The target is a DUF2922 domain-containing protein from Enterococcaceae.

Target sequence: MKKLNLNFLNEENKKTTLVPKVASQELTKDEVKDAMMAISALGIFEANGKQLYVTPKSAHYSETIITELF

Starting nanobody, numbered sequentially along the chain: DVQLVESGGGSVQAGGSLRLSCAASGKISNVILMGWFRQAPGKEREGVAAGEVGGDSTYYADSVKGRFTVSLDNAENTVYLQMNSLKPEDTALYYCAALDLSKSNSRNPLGPFYWGQGTQVTVSS

Co-folded model of the target and the binder:
Amino acid sequence: MKKLNLNFLNEENKKTTLVPKVASQELTKDEVKDAMMAISALGIFEANGKQLYVTPKSAHYSETIITELF
Amino acid sequence: DVQLVESGGGSVQAGGSLRLSCAASGKISNVILMGWFRQAPGKEREGVAAGEVGGDSTYYADSVKGRFTVSLDNAENTVYLQMNSLKPEDTALYYCAALDLSKSNSRNPLGPFYWGQGTQVTVSS
């Protein structure tokens, strides 16, 4: 099952990734962009005095495939 | 296609407590965040607190940290807001909100949210 990776820049312009625990496997580019913009607009995502999800940067699905040899 | 039903609002004196609840139903499989916004007369709607669906993360506006606690019952798809040490400045219409990854609206940055009808919280001095 694929994980949805939402890549943001924080307020220090460094990468911060949000990986939702639940996500559809077939979200469109526009749906993901709209969701990321909504997350950035909330302004309540803070850790250690800095805003985490300030600038949407990119998004991708990822998965791990394990092929057993024995 | 997400329905949100709020309850728990009311009037209380400063220093008092209230607990809000909001149950979500419908097509909730892409709801990743549930939380609370508020809007006081003459002000913009602002985020108050939110929790990650299926996870442990919670987030708070600076003005409520240490006084409000958001929690989620993932089995019942219900989000709660425990409001302690209430101040007159907390007086507002409080909205339950759910962020749905599949709800798109490029004209509105809050478009991916479903909203409840709101519950009034009034804090008198």

All structures and binding effects described here are computed predictions, not measurements.

## Trial 1: S102K

After S102K in the binder's CDR3, predicted affinity for the target is higher. The serine only grazes target L27 and E31, whereas the lysine packs against both and forms a salt bridge with E31. Its long, positively tipped side chain appears to suit this pairing of a hydrophobic and an acidic residue, although binder N30 stops packing against target S24. The mutant becomes the parent sequence, the best design so far and the basis for further mutations.

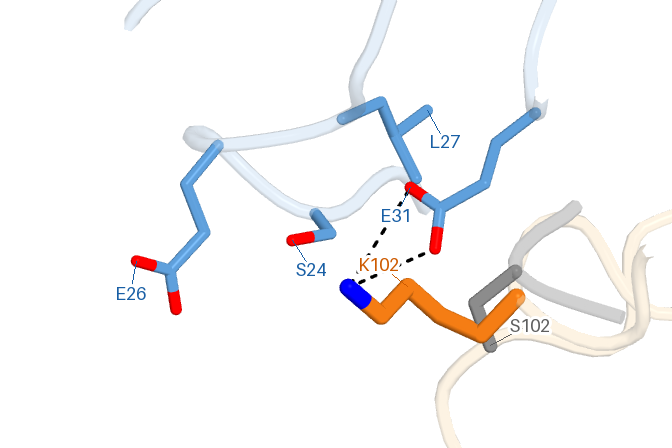
S102K beside target S24, E26, L27 and E31, with the old side chain in gray, the new one in orange and target residues in blue. Only one of the repeated predictions is pictured each time, with dashes for its possible hydrogen bonds; the text follows the consensus of the predictions, so the two can differ.

## Trial 2: A50G and G54F

Together, A50G and G54F in CDR2 render the binder less sticky toward the target in the prediction. In the parent sequence, A50 lightly touches target I44 and G54 lightly touches target K21. The mutant has no reliable pose, so its contacts cannot explain the decline. Losing a methyl group or replacing a flexible glycine with a bulky ring could each be responsible. Neither mutation is kept.

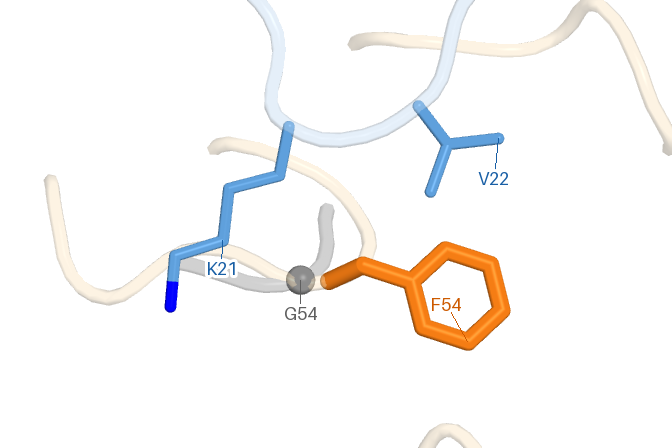
G54F with target K21 and V22.

## Trial 3: G54S and S104E

With G54S in CDR2 and S104E in CDR3, affinity is expected to decrease. S54 gains packing against target K21, but binder E52 loses its own. S104 packs against target E31 and hydrogen-bonds to target D34, while the glutamate holds no stable contact. Repulsion from these two acidic residues is a plausible cause, though the trial does not isolate it. The parent sequence is unchanged.

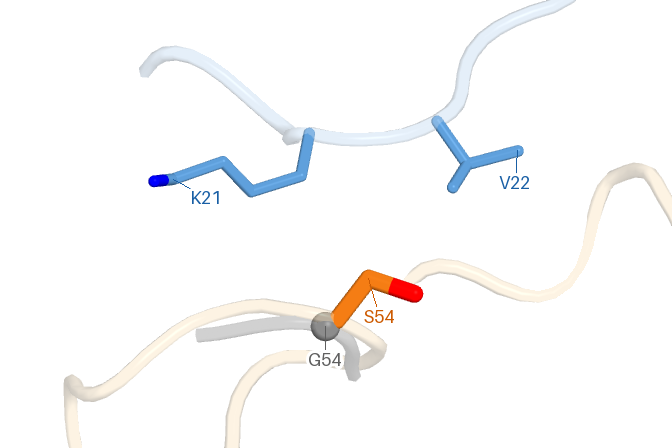
G54S with target K21 and V22.

## Trial 4: L101Y

Given L101Y in CDR3, the binder is predicted to bind about as well as before. The leucine packs against target A23 and L27. The larger tyrosine contacts target L4, V22, S24, L27 and A35 and hydrogen-bonds to the V22 backbone.

Elsewhere, binder N30 and E52 gain hydrogen bonds and L99 gains packing, while binder I32, K102 and P112 lose packing against target P20, L27 and A35, respectively. The ring seems to redistribute contacts without a net benefit, and L101 is retained.

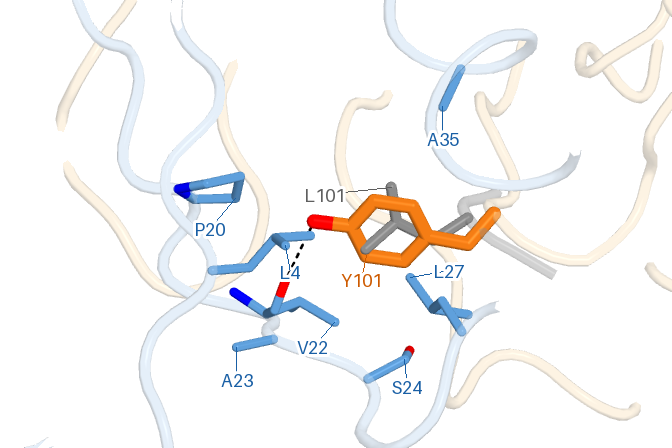
L101Y among target L4, P20, V22, A23, S24, L27 and A35.

## Trial 5: K102S and L110R

After K102S and L110R, both in CDR3, computed affinity is lower. Restoring the serine removes the salt bridge to target E31 and most of the contact with target L27, while binder N30 again packs against target S24. L110 brushes target A41, but the arginine finds no steady partner. The loss of K102 could suffice to explain the result, given trial 1, so the effect of R110 is uncertain. Both mutations are discarded.

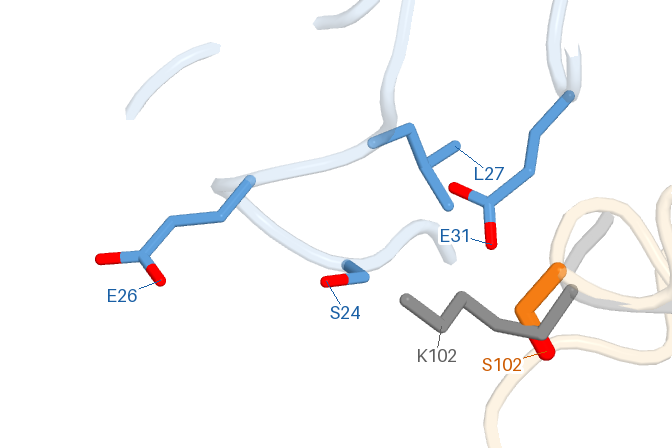
K102S with target S24, E26, L27 and E31.

## Trial 6: L33Q and N105S

L33Q in CDR1 and N105S in CDR3 are predicted to make the binder much less sticky. In the parent sequence, L33 packs against target F45, and N105 hydrogen-bonds through its backbone to target D34. The mutant cannot be placed on the target with confidence. Since serine keeps the same backbone groups, a polar glutamine facing F45 is the likelier problem, but this is an inference. Neither is carried forward.

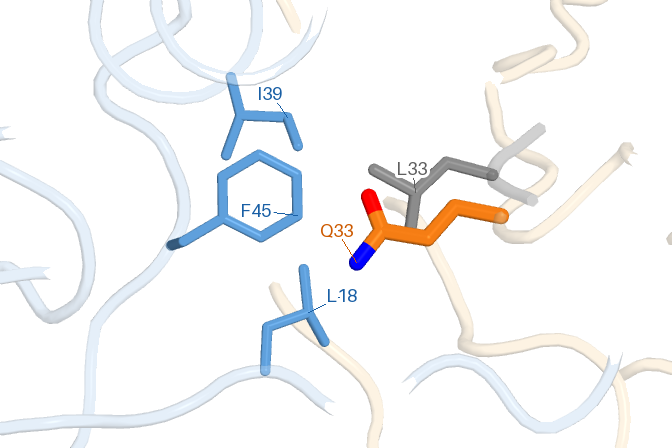
L33Q with target L18, I39 and F45.

## Trial 7: L99F and L101F

With L99F and L101F in CDR3, affinity is expected to fall. L99 packs against target I39, and L101 against target A23 and L27. No dependable pose emerges for the mutant. Both replacements remain hydrophobic, so the difficulty may lie in size or shape, with two nearby rings crowding the loop. The parent sequence keeps both leucines.

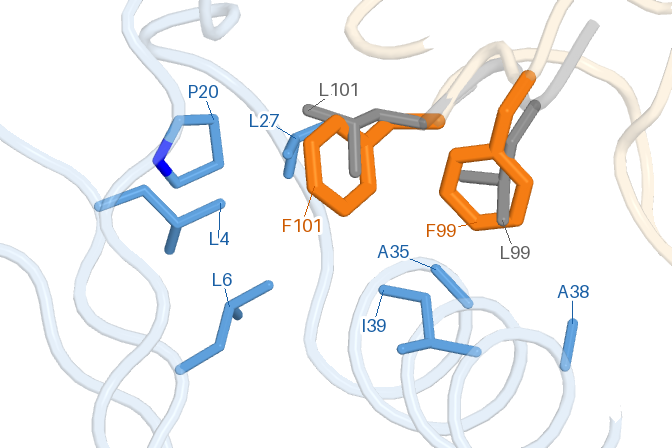
L101F and L99F with target L4, L6, P20, L27, A35, A38 and I39.

## Trial 8: L101F and N105E

If the binder receives L101F and N105E in CDR3, it is expected to bind about the same. F101 gives up the leucine's contact with target A23, keeps L27 and reaches target L4, L6, P20 and A35. E105 preserves the backbone hydrogen bond to target D34. As with tyrosine, a ring at 101 appears tolerated, which suggests that the decline in trial 7 involves L99F, alone or in combination. Neither mutation is adopted.

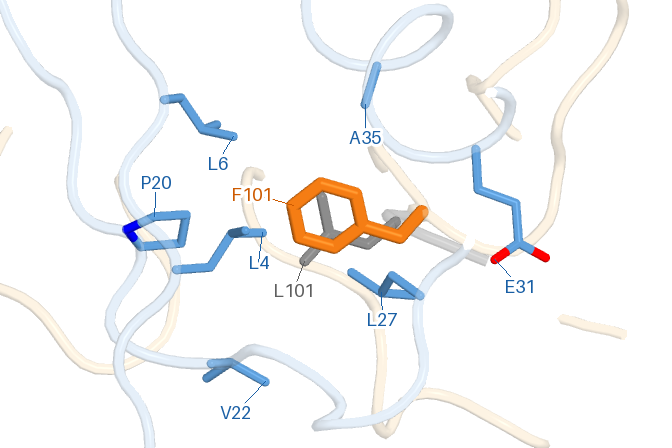
L101F among target L4, L6, P20, V22, L27, E31 and A35.

## Trial 9: L99D and F113K

After L99D and F113K in CDR3, predicted affinity is far lower. L99 and F113 cover a nonpolar stretch of target helix, the former at I39 and the latter at A38 and L42. The mutant has no trustworthy pose. Burying charged groups here would cost them their hydration, a likely reason for the drop, although the two effects cannot be separated. The parent sequence stands.

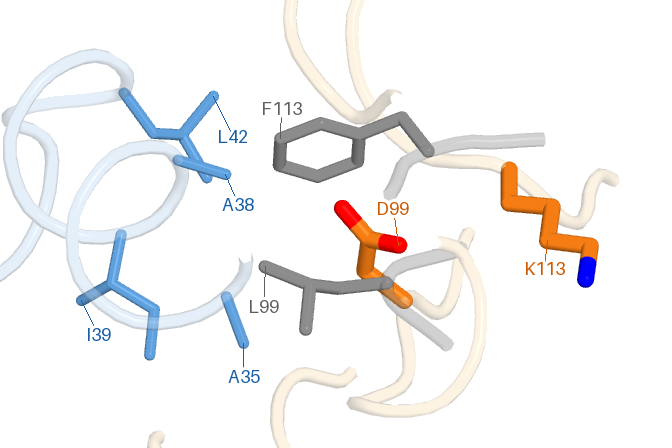
L99D and F113K with target A35, A38, I39 and L42.

## Trial 10: G55V and L101N

G55V in CDR2 and L101N in CDR3 leave the binder much less sticky in the model. G55 makes only marginal contact with target K21, whereas L101 packs against target A23 and L27. The mutant's pose is unresolved. A small polar asparagine may be unable to fill a site that accepts leucine and aromatic rings, and a branched valine could also strain CDR2. Both are dropped.

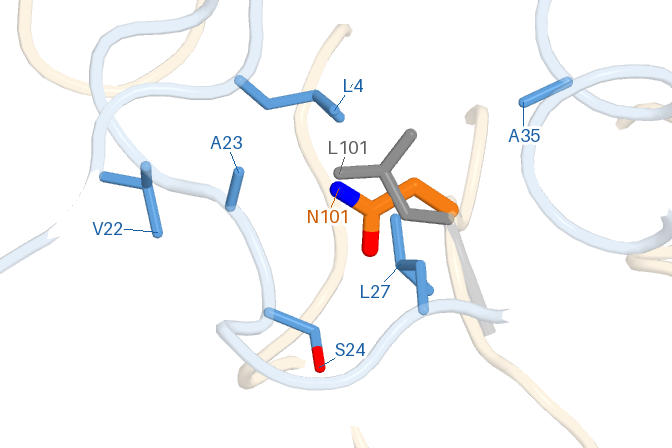
L101N with target L4, V22, A23, S24, L27 and A35.

## Trial 11: G55R and N105D

With G55R in CDR2 and N105D in CDR3, affinity is predicted to increase. Where the glycine only grazes target K21, the arginine packs against it and hydrogen-bonds to the backbone of target V19, while binder E52 loses its K21 packing. D105 keeps the backbone hydrogen bond to target D34, and binder S106 adds another. Either set of new contacts could account for the gain. Both mutations enter the parent sequence.

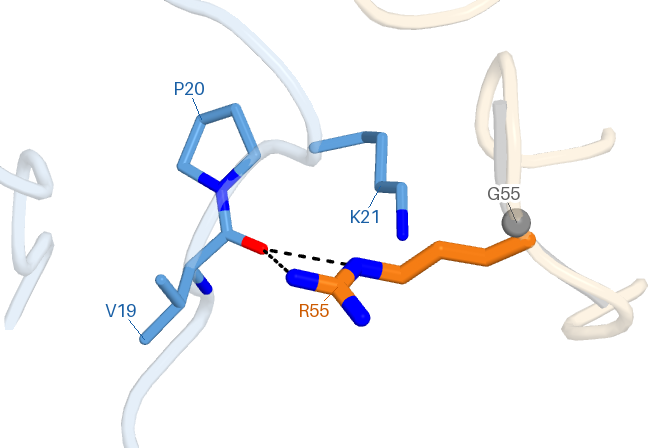
G55R with target V19, P20 and K21.

## Trial 12: S104T and F113I

Given S104T and F113I in CDR3, the binder is predicted to bind better. T104 still packs against target E31 and D34 but lacks the serine's hydrogen bond to D34, and the backbone bonds from binder D105 and S106 also disappear. I113, like the phenylalanine, packs against target A38 and L42.

Binder L99 and L110 gain packing against target A38 and A41, respectively, while binder R55 moves near the like-charged target K3. A closer nonpolar fit along the helix may outweigh the lost hydrogen bonds. The pair is carried forward, with the individual contributions unknown.

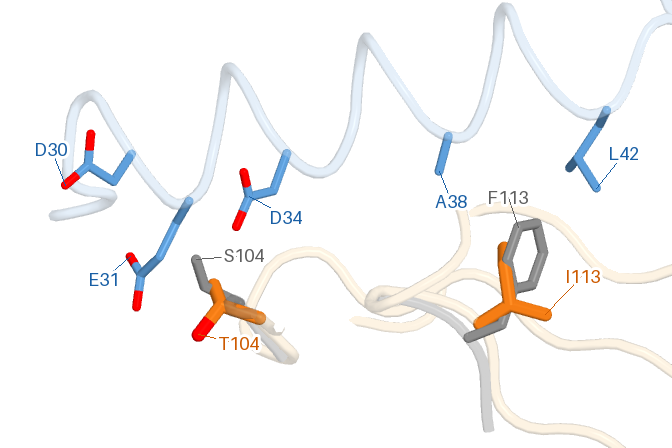
S104T and F113I with target D30, E31, D34, A38 and L42.

## Trial 13: L33F

After L33F in CDR1, computed affinity is higher. In the current parent sequence, the leucine packs against target I39 and F45. The phenylalanine keeps both contacts and reaches target L18, and binder R55 is no longer close to target K3. The larger ring probably fills this hydrophobic site more completely, consistent with the poor prediction for the pair containing L33Q. F33 joins the parent sequence.

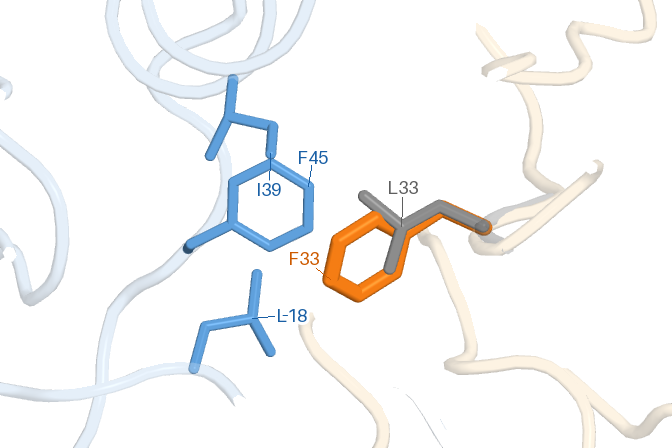
L33F with target L18, I39 and F45.

## Trial 14: P109A

P109A in CDR3 is predicted to render the binder less sticky. The proline only skims target M37 and A38, and the alanine makes no lasting contact. Binder T104 also loses packing against target D34, as does binder L110 against target L42. These indirect losses suggest that the rigid proline holds the loop in a shape that positions its neighbors. P109 is retained.

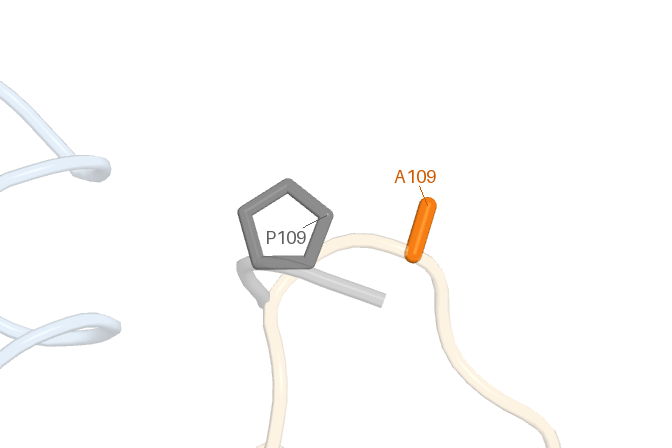
P109A, with the old binder laid onto the new pose and no target residue close enough to be drawn.

## Trial 15: R55G and K102S

With the reversions R55G in CDR2 and K102S in CDR3, affinity is expected to decrease. G55 loses the hydrogen bond to the target V19 backbone and the packing against target K21. S102 loses the salt bridge to target E31 and most contact with target L27. Binder F33 and L99 also lose packing against target I39 and A38, respectively. The two long side chains may help seat the binder, though their effects are not separated here. Both stay in the parent sequence.

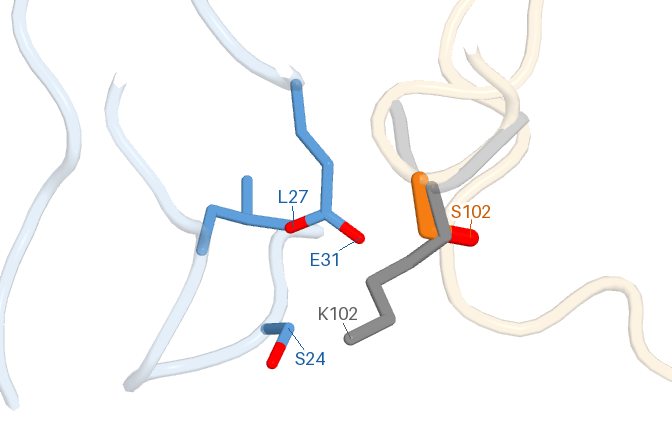
K102S with target S24, L27 and E31.

## Trial 16: I32S and E52Y

If the binder receives I32S in CDR1 and E52Y in CDR2, it is expected to bind far worse. I32 packs against target P20, and E52 lies loosely along target L18 through K21. No convincing pose is obtained, so the cause is uncertain. Serine would remove nonpolar surface, while tyrosine would add bulk and remove a negative charge near K21. Neither is kept.

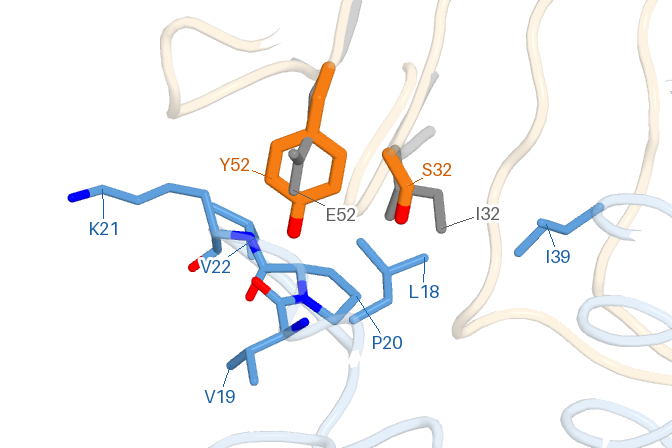
E52Y and I32S with target L18, V19, P20, K21, V22 and I39, the variant laid onto the earlier design's pose.

## Trial 17: R55N

After R55N in CDR2, predicted affinity is lower. The shorter asparagine loses the hydrogen bond to the target V19 backbone and only grazes target K21. The arginine's reach therefore seems worth more than the cost of its positive charge near K21. This single mutation supports a contribution from R55 to the gain in trial 11, and the arginine is retained.

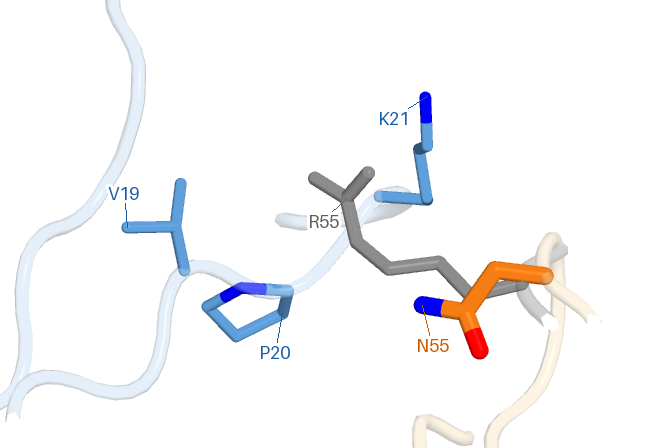
R55N with target V19, P20 and K21.

## Final design and target preferences

The best design is the parent sequence established in trial 13, carrying L33F, G55R, S102K, S104T, N105D and F113I. Its interface is modelled with confidence, and it is predicted to bind far better than the starting nanobody.

Final sequence: DVQLVESGGGSVQAGGSLRLSCAASGKISNVIFMGWFRQAPGKEREGVAAGEVGRDSTYYADSVKGRFTVSLDNAENTVYLQMNSLKPEDTALYYCAALDLKKTDSRNPLGPIYWGQGTQVTVSS

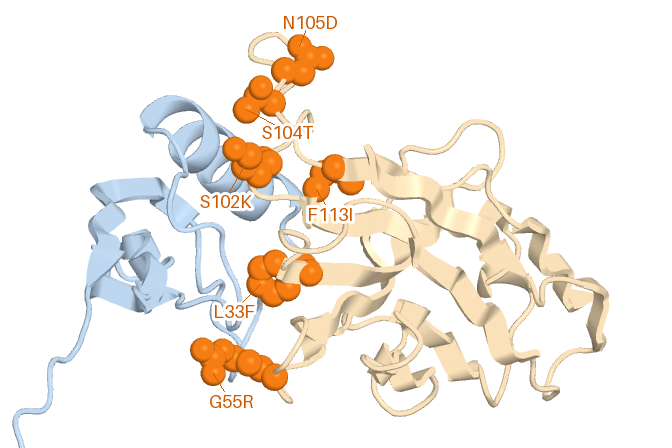
The final complex, with the target in pale blue, the binder in pale orange and side chains that differ from the start as orange spheres.

The predictions favor a hydrophobic core with well-matched side chains. Binder F33 covers target L18, I39 and F45, while binder L99, L110, P112 and I113 line the target helix from D34 to L42. Binder I32 packs against target P20, and binder F37, A50 and Y59 extend the coverage across target L42, I44 and F45. At binder position 101, facing target L27, leucine suffices and aromatic rings bring no evident gain.

Around this core, the predictions favor long basic side chains with specific partners: binder K102 for target E31, and binder R55 for the target V19 backbone. They also favor proline at binder position 109 and a small neutral residue at 104, beside target E31 and D34.

Shortening R55 and replacing P109 are each disfavored. On the weaker evidence of paired mutations, so are polar or charged residues at binder positions 32, 33, 99, 101 and 113, an acid at 104, and aromatic rings at 52, 54 or 99.